The target was mitochondrial elongation factor Ts (tsfm) from Dictyostelium discoideum, the nucleotide exchange factor for elongation factor Tu. Its site was a patch of helices and loops in which charged and hydrophobic side chains lay close together.

Target sequence: PTELVVQLRKKTQSPVQECKKALQASNNDMDGAIKWLLEKGKATAEKLKSRVSAEGIISVLVDSGSGKAVILEMNSETDFVSRGDIFRNLARDISKATLSNPISGGKLAENGILELDPTQVENIYPIKINITNEDGVAEEMTIKDSIVRIVSKLRENIVIRRASFIQPLNNNNNNSKSYISSYAHDSTSEKKDVGRLGSIVQFEYQGDCNNMNSLKEFANQLAIHIVSNSPSVVTVNDIPSSVLEECKNNNKNPESLYDDMVLYEQSYMYSPDHSVKQYLEILSEKLGIKNLSVKTFRRYAIGETAERV

The binder was a 120-residue nanobody (VHH), which began as: QLQLVESGGGLVQAGGSMRLSCAASGTFSHYAMGWHRQAPGKQRELVARIYNGSKDYDDSVKGRFTISRDNTKNTVYLQMNSLKVEDTAVYYCAAGEYHGQNSGWEYDYWGQGTQVTVSS

The two are predicted to dock like this:
């Protein structure tokens, strides 16, 4: 019946033809039809799991109040899906849920950022999603179940490839203050929280900043610099020993790595006569603060870790 | 069963603009929607399509045509600017399913078409 199809469609956000099949299979029992659609979605997601998913978006989200941030890569099979509202909204919802939940586990990197296991992210509950781009009712479920629902709708595999989490600073004894900025590059989006490239940056300083607007402007500009210049470490001392060894084995001066890899040694995009390190020192003095520094950052670009299975 | 009705066609001078509308008889937000056209003596060809906010265009209309949809009005639009004589055709609205990159698009419902004539 047309009215039951409309009700099921509105409740589940499933395609009309699937709603018709579900009601037929369930003798027009609404609860049975919902269960049928869930089971069909699980089968579809399993069938699609092995497909290569190298397109996608980077989602960034900062919670200034709690001093937390997340950067997340979510992949689809095609760019057509990743440009779509359902996919992008799912990534935003996942990032929000990741920030809102206690983080247990994950691999702590040397610079203090947590590298989250995609499976750990998938098991976060509850997440509220609207699985269409219309005004539907948000439903609570795990991230894993939300992906299954969206895969069944979009008919393409979707995976969380990676996520990194910036923790609040330890408040012990050094009286440090922090600020976190983010940037997502996407020439086609009205919103700046998702894109094909992204970064999150945590700053640390002591003292009272005399112009927070200037600090915020710089912080945002450095996030853009990081996306554009692709550093991998903050300081020279952070260069992995394996990278230094390979450079030595190729008879190259390690200093040849600095402009490519080391944030502090790069020419600052917005003041090219200064390195980033020099500019941080200049800005610290101008703002009346001490030891303005980058505590940690993470940069993601779509597909740069495509070797993962 | 979804019914589609096109409107907005007619005669327009080259260089001009025209907006086509396609009204759907019911909720269509999950459907992949498209505009196709058929010129005299030619096969029907894709002009533009929209699914889930993502849009694709035939190369011959990129930069000149824009597809959009308004789910509150169950309507999809085709804004056609900088019209050329070569754009003269019957324009059809279509609705269907997107089956991923390997299976492509399957259009289940078609409108009756609206004539667009571009005069020099």
């Amino acid at each position: 019946p047309t009215e039951l199809v409309v009700q099921l469609r509105k409740k589940t956000q499933s395609p009309v033809q699937e709603c018709k099949k579900a009601l037929q299979a369930s003798n027009n029992d609404m609860d049975g039809a919902i269960k049928w659609l869930l089971e069909k979605g699980k089968a579809t997601a399993e069938k699609l799991k092995s497909r290569v998913s190298a397109e996608g978006i980077i989602s960034v989200l900062v919670d200034s109040g709690s001093g937390k941030a997340v950067i997340l890569e979510m992949n689809s099979e095609t760019d057509f899906v990743s440009r779509g509202d359902i996919f992008r909204n799912l990534a935003r919802d996942i990032s929000k849920a990741t920030l809102s939940n206690p983080i247990s586990g994950g691999k702590l990197a040397e610079n203090g950022i947590l590298e989250l296991d995609p499976t750990q992210v998938e098991n976060i509950y509850p997440i509220k999603i609207n699985i269409t781009n219309e005004d539907g009712v948000a439903e609570e479920m795990t991230i894993k179940d939300s992906i299954v629902r969206i895969v069944s709708k979009l008919r393409e595999n979707i995976v969380i490839r990676r996520a990194s989490f910036i923790q609040p600073l330890n408040n012990n004894n050094n009286n440090s203050k922090s600020y976190i900025s983010s940037y997502a590059h996407d020439s086609t989006s009205e919103k700046k929280d998702v894109g094909r490239l992204g970064s999150i940056v945590q700053f640390e300083y002591q003292g009272d900043c005399n112009n927070m607007n200037s600090l915020k402007e710089f912080a945002n500009q450095l996030a853009i610099h990081i996306v554009s210049n692709s550093p991998s470490v903050v300081t020279v001392n952070d260069i992995p020993s394996s990278v230094l060894e390979e450079c030595k084995n190729n008879n190259k001066n390690p200093e040849s790595l600095y402009d490519d890899m080391v944030l502090y040694e790069q020419s600052y995009m917005y003041s090219p006569d200064h390195s980033v390190k020099q500019y941080l020192e200049i800005l610290s003095e101008k703002l009346g603060i001490k030891n303005l520094s980058v505590k940690t950052f993470r940069r993601y670009a779509i597909g740069e870790t495509a070797e993962r299975v | 069963q979804l019914q589609l009705v096109e409107s907005g066609g007619g005669l327009v001078q080259a260089g001009g603009s025209m907006r086509l509308s396609c009204a759907a008889s019911g909720t269509f937000s999950h459907y992949a929607m498209g505009w196709h056209r058929q010129a005299p003596g030619k096969q029907r060809e894709l002009v533009a399509r929209i699914y889930n906010g993502s849009k694709d265009y035939d190369d011959s209309v990129k930069g000149r045509f824009t597809i959009s949809r308004d789910n509150t009005k169950n309507t999809v639009y085709l804004q056609m600017n900088s019209l050329k004589v070569e754009d003269t055709a019957v324009y059809y609205c279509a609705a269907g399913e997107y089956h991923g990159q390997n299976s492509g698009w399957e259009y289940d419902y078609w409108g009756q078409g609206t004539q667009v004539t571009v005069s020099s």

Every structure and every verdict on a design here came from computed predictions of the interface, not from measurement. Residues are numbered sequentially along each chain, without an antibody numbering scheme.

In the starting model, the nanobody's CDR2 and CDR3 loops gathered around target F80, while CDR1 reached target E134. Each design was compared with the baseline, meaning the best sequence up to that point.

The first design carried N52M in CDR2. The original asparagine rested against target G84 and I86, and its backbone formed a hydrogen bond with that of target D85. The mutation was expected to reduce affinity, so the starting sequence remained the baseline. The nanobody could not be placed reliably, which left the methionine's contacts unknown. A longer, nonpolar side chain may have been hard to accommodate so near the target's main chain.

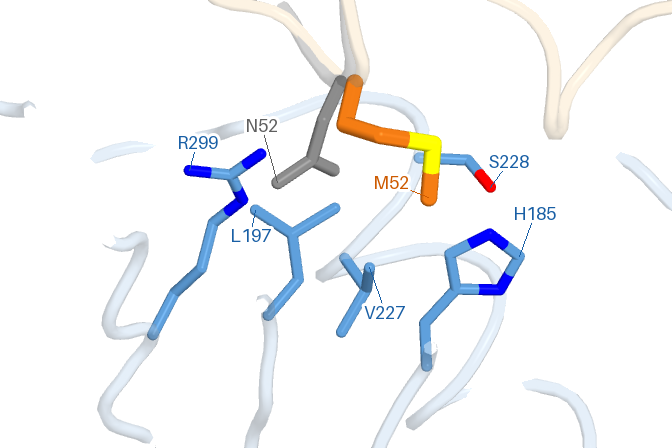
N52M, with the baseline overlaid on the new pose, showing the old side chain in gray, the new one in orange and target residues including H185, L197 and V227 in blue. Only one of the repeated predictions is pictured each time, with dashes for its possible hydrogen bonds; a bond that most other predictions lack is treated as absent in the text.

N52S changed the same asparagine, beside target G84, D85 and I86, to serine. This design was expected to enhance affinity and became the baseline. Serine preserved the earlier contacts and added hydrogen bonds to the backbone of target D85 and I86. Elsewhere, binder Q101 gained a backbone hydrogen bond to target E156, while binder S29 lost its hydrogen bond to target E134. A short side chain tipped with a hydroxyl probably suited this spot because it could reach main-chain polar groups without pushing the proteins apart.

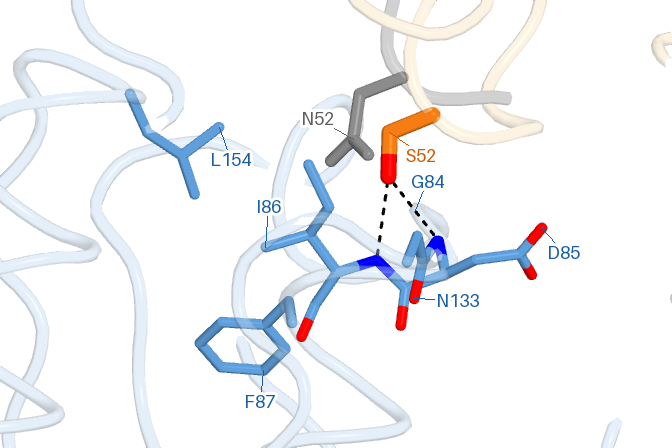
N52S, shown with target G84, D85, I86 and F87.

The next design combined H99I and Q101F in CDR3. The histidine only grazed target L154 and R155. The glutamine lay against target T78 and formed hydrogen bonds to E77 and, through its backbone, to E156. A large reduction in affinity was predicted, and neither mutation was kept. No dependable picture of the new contacts emerged. Losing the glutamine's polar group or putting a branched aliphatic residue at 99 could have contributed, but the paired change could not separate the two.

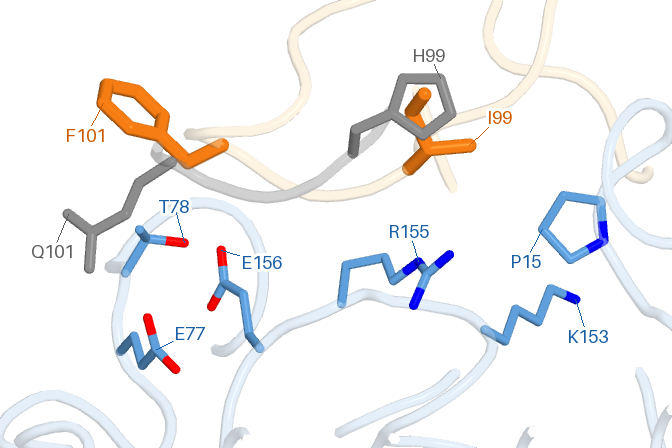
H99I and Q101F, with target E77, T78, R155 and E156 among the residues drawn.

E97M replaced a CDR3 glutamate that formed a salt bridge with target R9 and leaned on target P15. It was expected to reduce affinity sharply, and the baseline stood. The modelled complex was too uncertain to interpret. Methionine offers similar reach but no charge, so the likely cost was the carboxylate that had complemented the arginine.

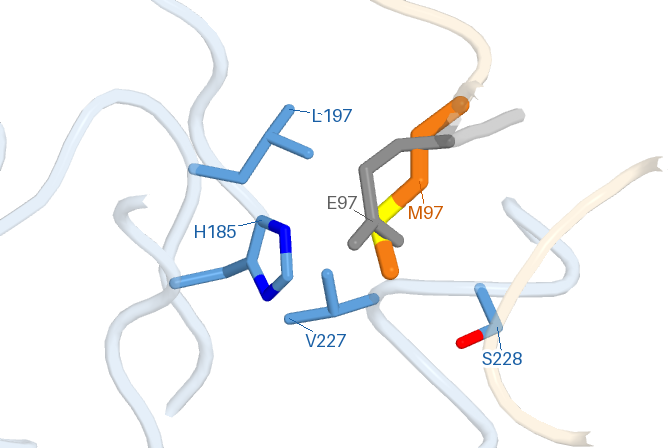
E97M, with the baseline overlaid on the new pose and target H185, L197, V227 and S228 drawn.

Another design paired H30Y in CDR1 with S52L in CDR2. The histidine contacted and hydrogen-bonded to target Q13 and E134, and its backbone bonded to target R9. The serine sat against target G84 and I86, bonded to the main chain of D85 and I86. Together the mutations were expected to reduce affinity greatly, and the pair was dropped. Their contacts could not be assigned with confidence. Leucine lacks serine's hydroxyl and, like the methionine tried earlier, is bulky and nonpolar, which made it a plausible cause, although this design did not isolate it.

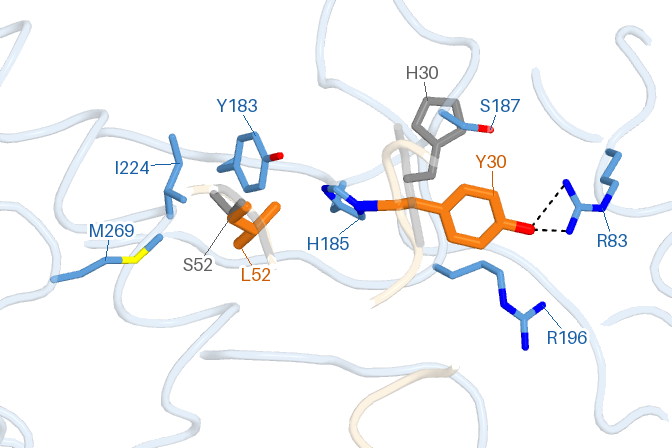
H30Y and S52L, with the baseline overlaid on the new pose and target residues including R83, Y183 and H185.

K55T in CDR2 was then combined with Q101Y in CDR3. The lysine used its backbone to hydrogen-bond to target R83, and the glutamine still engaged target E77, T78 and E156. A large enhancement of affinity was expected, and both mutations entered the baseline.

Threonine kept the backbone bond to R83, while tyrosine exchanged the glutamine's contacts for one with target F80. Other binder residues adjusted too. E97 gained a hydrogen bond to the backbone of target V16, and Y98 met target L154 but lost its bond to E156. Binder H30 and Y51 lost their packing against target E134 and L154, respectively. Another aromatic ring beside F80 offered a reasonable explanation, since it could bury more hydrophobic surface, but neither mutation was tested alone.

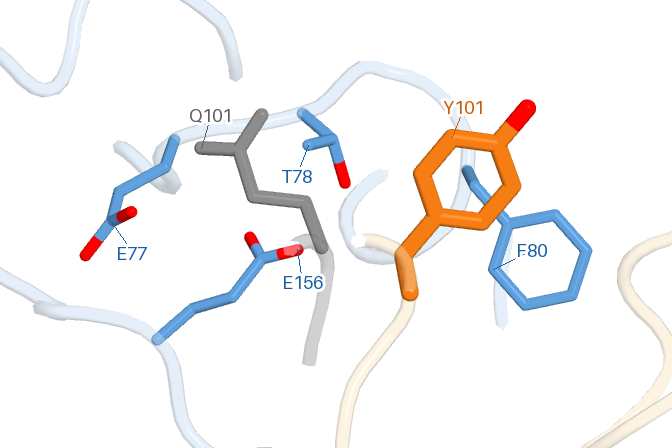
Q101Y, shown with target E77, T78, F80 and E156.

H99V altered the CDR3 histidine that now made only glancing contact with target R155. Predicted affinity fell steeply, so the histidine stayed. The model gave no trustworthy placement for valine, and the sparse original contact did not explain so large an effect. Valine and the earlier isoleucine both branch next to the backbone, which might have disfavored the loop's shape.

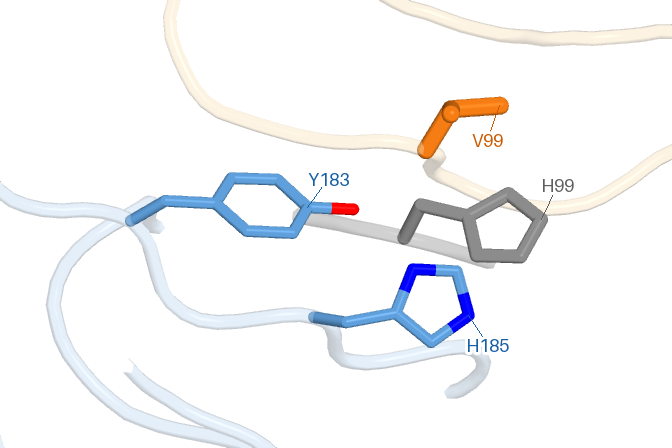
H99V, with the baseline overlaid on the new pose and target Y183 and H185 drawn.

E97L returned to the CDR3 glutamate, which in this baseline touched target P15 and V16 and hydrogen-bonded to the V16 backbone. Leucine was expected to reduce affinity substantially and was not retained. Its position on the target was uncertain. With two hydrophobic replacements faring alike, the position appeared to need a polar group able to pair with an arginine or a backbone amide.

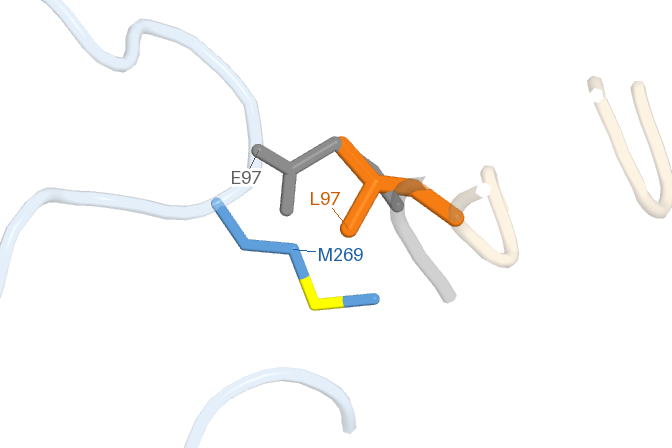
E97L, with the baseline overlaid on the new pose and target M269 drawn.

G53S added a small side chain to a CDR2 glycine that just brushed target D85. The expected result was a large loss of affinity, leaving the baseline unchanged. No reliable contacts were available to account for it. Glycine takes up little room and allows backbone angles that other residues resist, and either property may have mattered between the hydrogen-bonding binder residues S52 and S54.

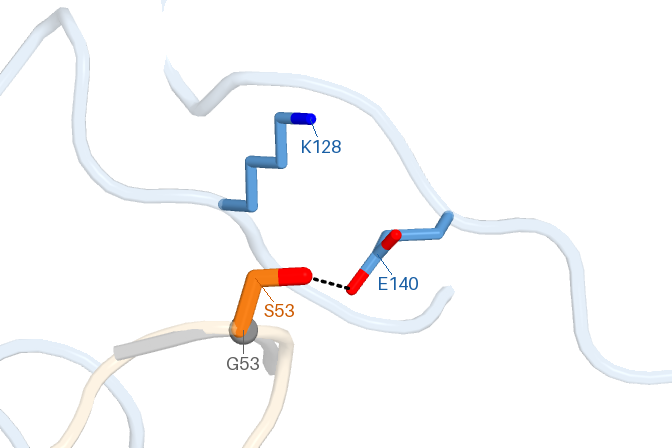
G53S, with the baseline overlaid on the new pose and target K128 and E140 drawn.

Y98W exchanged one aromatic residue for another in CDR3, where tyrosine nestled against target F80 and L154. This mutation was expected to reduce affinity strongly, and tyrosine was kept. The prediction did not settle on a credible binding arrangement. The larger double ring may not have fitted the space beside those two hydrophobic residues.

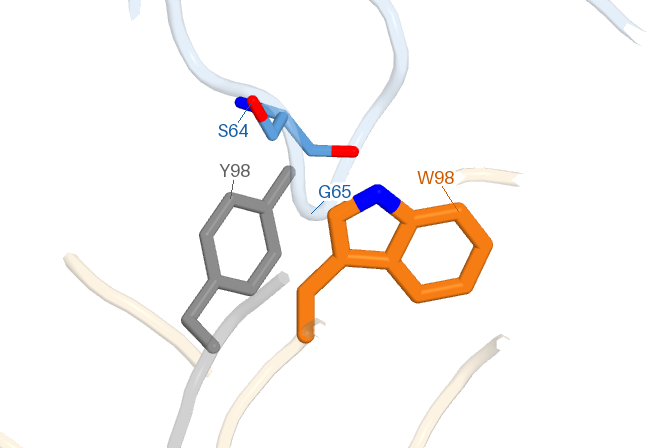
Y98W, with the baseline overlaid on the new pose and target S64 and G65 drawn.

H99W put tryptophan one position along, in place of the histidine that skimmed target R155. It was expected to enhance affinity slightly and was carried into the baseline. Tryptophan lay against both E18 and R155 of the target. Its broad, flat ring probably covered surface that histidine could scarcely reach, and such rings pair well with arginine. Valine and isoleucine offered no ring, consistent with an aromatic preference here.

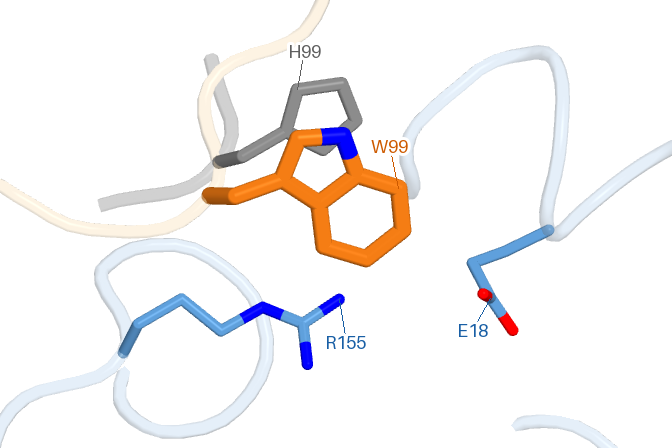
H99W, shown with target E18 and R155.

S54I changed a CDR2 serine that contacted target F80 and R83 and hydrogen-bonded to the F80 backbone. Affinity was expected to drop markedly, and the design was set aside. The isoleucine's contacts remained unresolved. Despite the nearby phenylalanine, a hydrophobic residue seemed ill suited, probably because it removed the bonding hydroxyl and added bulk near the target's main chain.

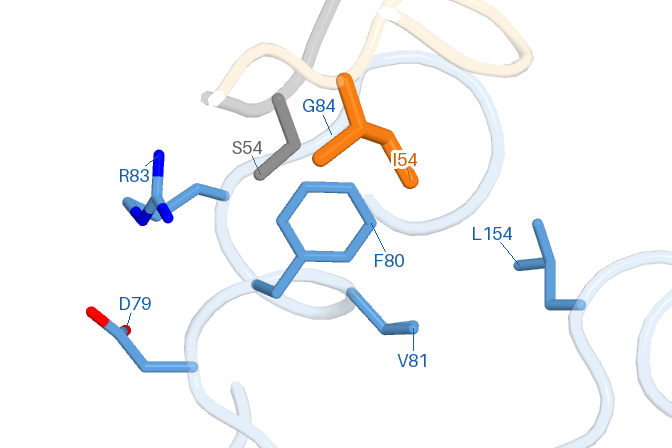
S54I, with target F80, V81, R83 and G84 among the residues drawn.

D56I replaced a CDR2 aspartate that rested on target F80 and, in the starting model, had also formed a salt bridge with target R83. The mutation was expected to reduce affinity by a wide margin, so aspartate remained. Here too the complex could not be modelled with confidence. A negative charge near R83 may have been useful even without a direct bridge, or the branched side chain may have crowded F80.

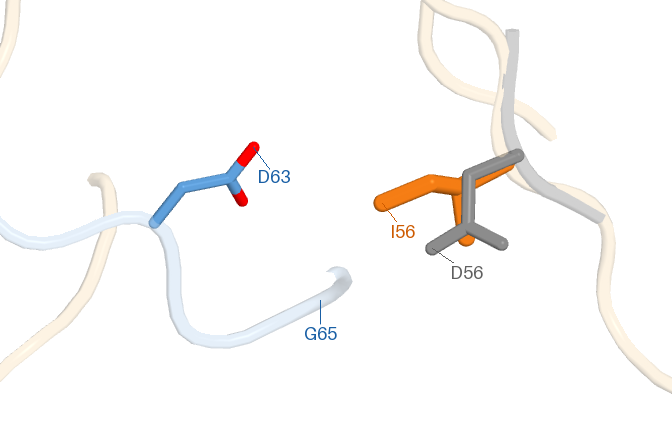
D56I, with the baseline overlaid on the new pose and target D63 and G65 drawn.

H30Y was also tried alone, at a point when the CDR1 histidine lay against target R9. A slight enhancement of affinity was expected, and the mutation joined the baseline. Tyrosine contacted target Q13 as well as R9, suggesting that its longer side chain covered a little more surface. This also pointed to S52L as the likelier problem in the earlier pair, although the baseline had changed in between.

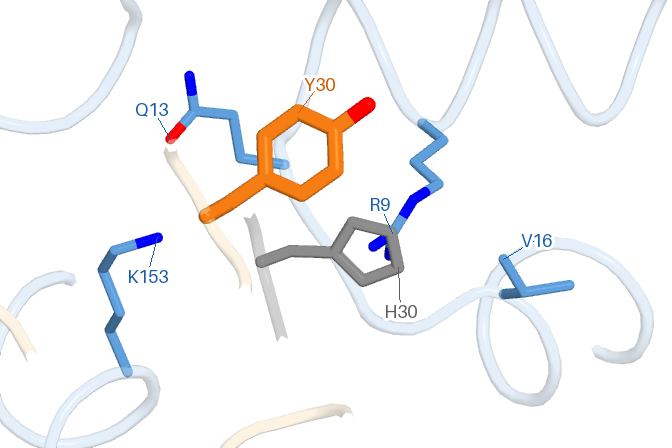
H30Y, shown with target R9, Q13, V16 and K153.

The best design overall carried H30Y, N52S, K55T, H99W and Q101Y. Its interface was modelled with confidence, and its mutations together were expected to enhance affinity greatly over the start.

Its sequence was: QLQLVESGGGLVQAGGSMRLSCAASGTFSYYAMGWHRQAPGKQRELVARIYSGSTDYDDSVKGRFTISRDNTKNTVYLQMNSLKVEDTAVYYCAAGEYWGYNSGWEYDYWGQGTQVTVSS

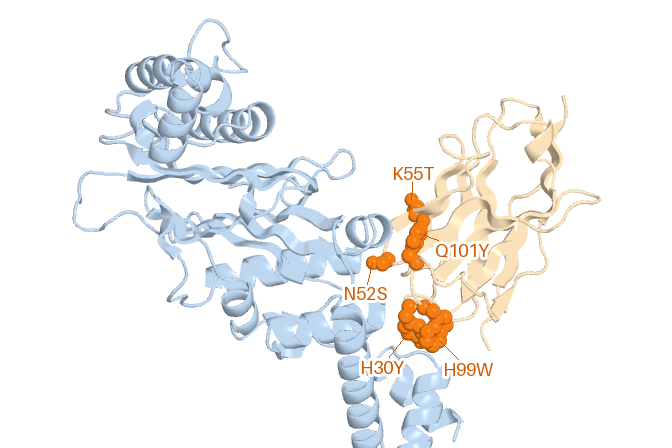
The whole final complex, with the target in pale blue, the binder in pale orange and the side chains that differ from the start as orange spheres.

Taken together, the predictions favored a binder that surrounded target F80 with aromatic side chains, here Y51, Y98, Y101 and W105, with D56 alongside. In CDR2 they favored small hydroxyl-bearing residues at 52 and 54, bonded to the target backbone at D85, I86 and F80, with glycine between them. Binder position 55 held target R83 through its backbone, whether lysine or threonine. Toward target R9, P15 and V16, the preferred residue was glutamate at 97. Larger aromatic rings brought modest predicted gains at 30, against target R9 and Q13, and at 99, against target R155 and, in the final model, P15. The predictions argued against bulky nonpolar residues at 52 or 54, hydrophobic replacements for the acids at 56 and 97, even a small side chain at 53, tryptophan at 98 and branched aliphatic residues at 99.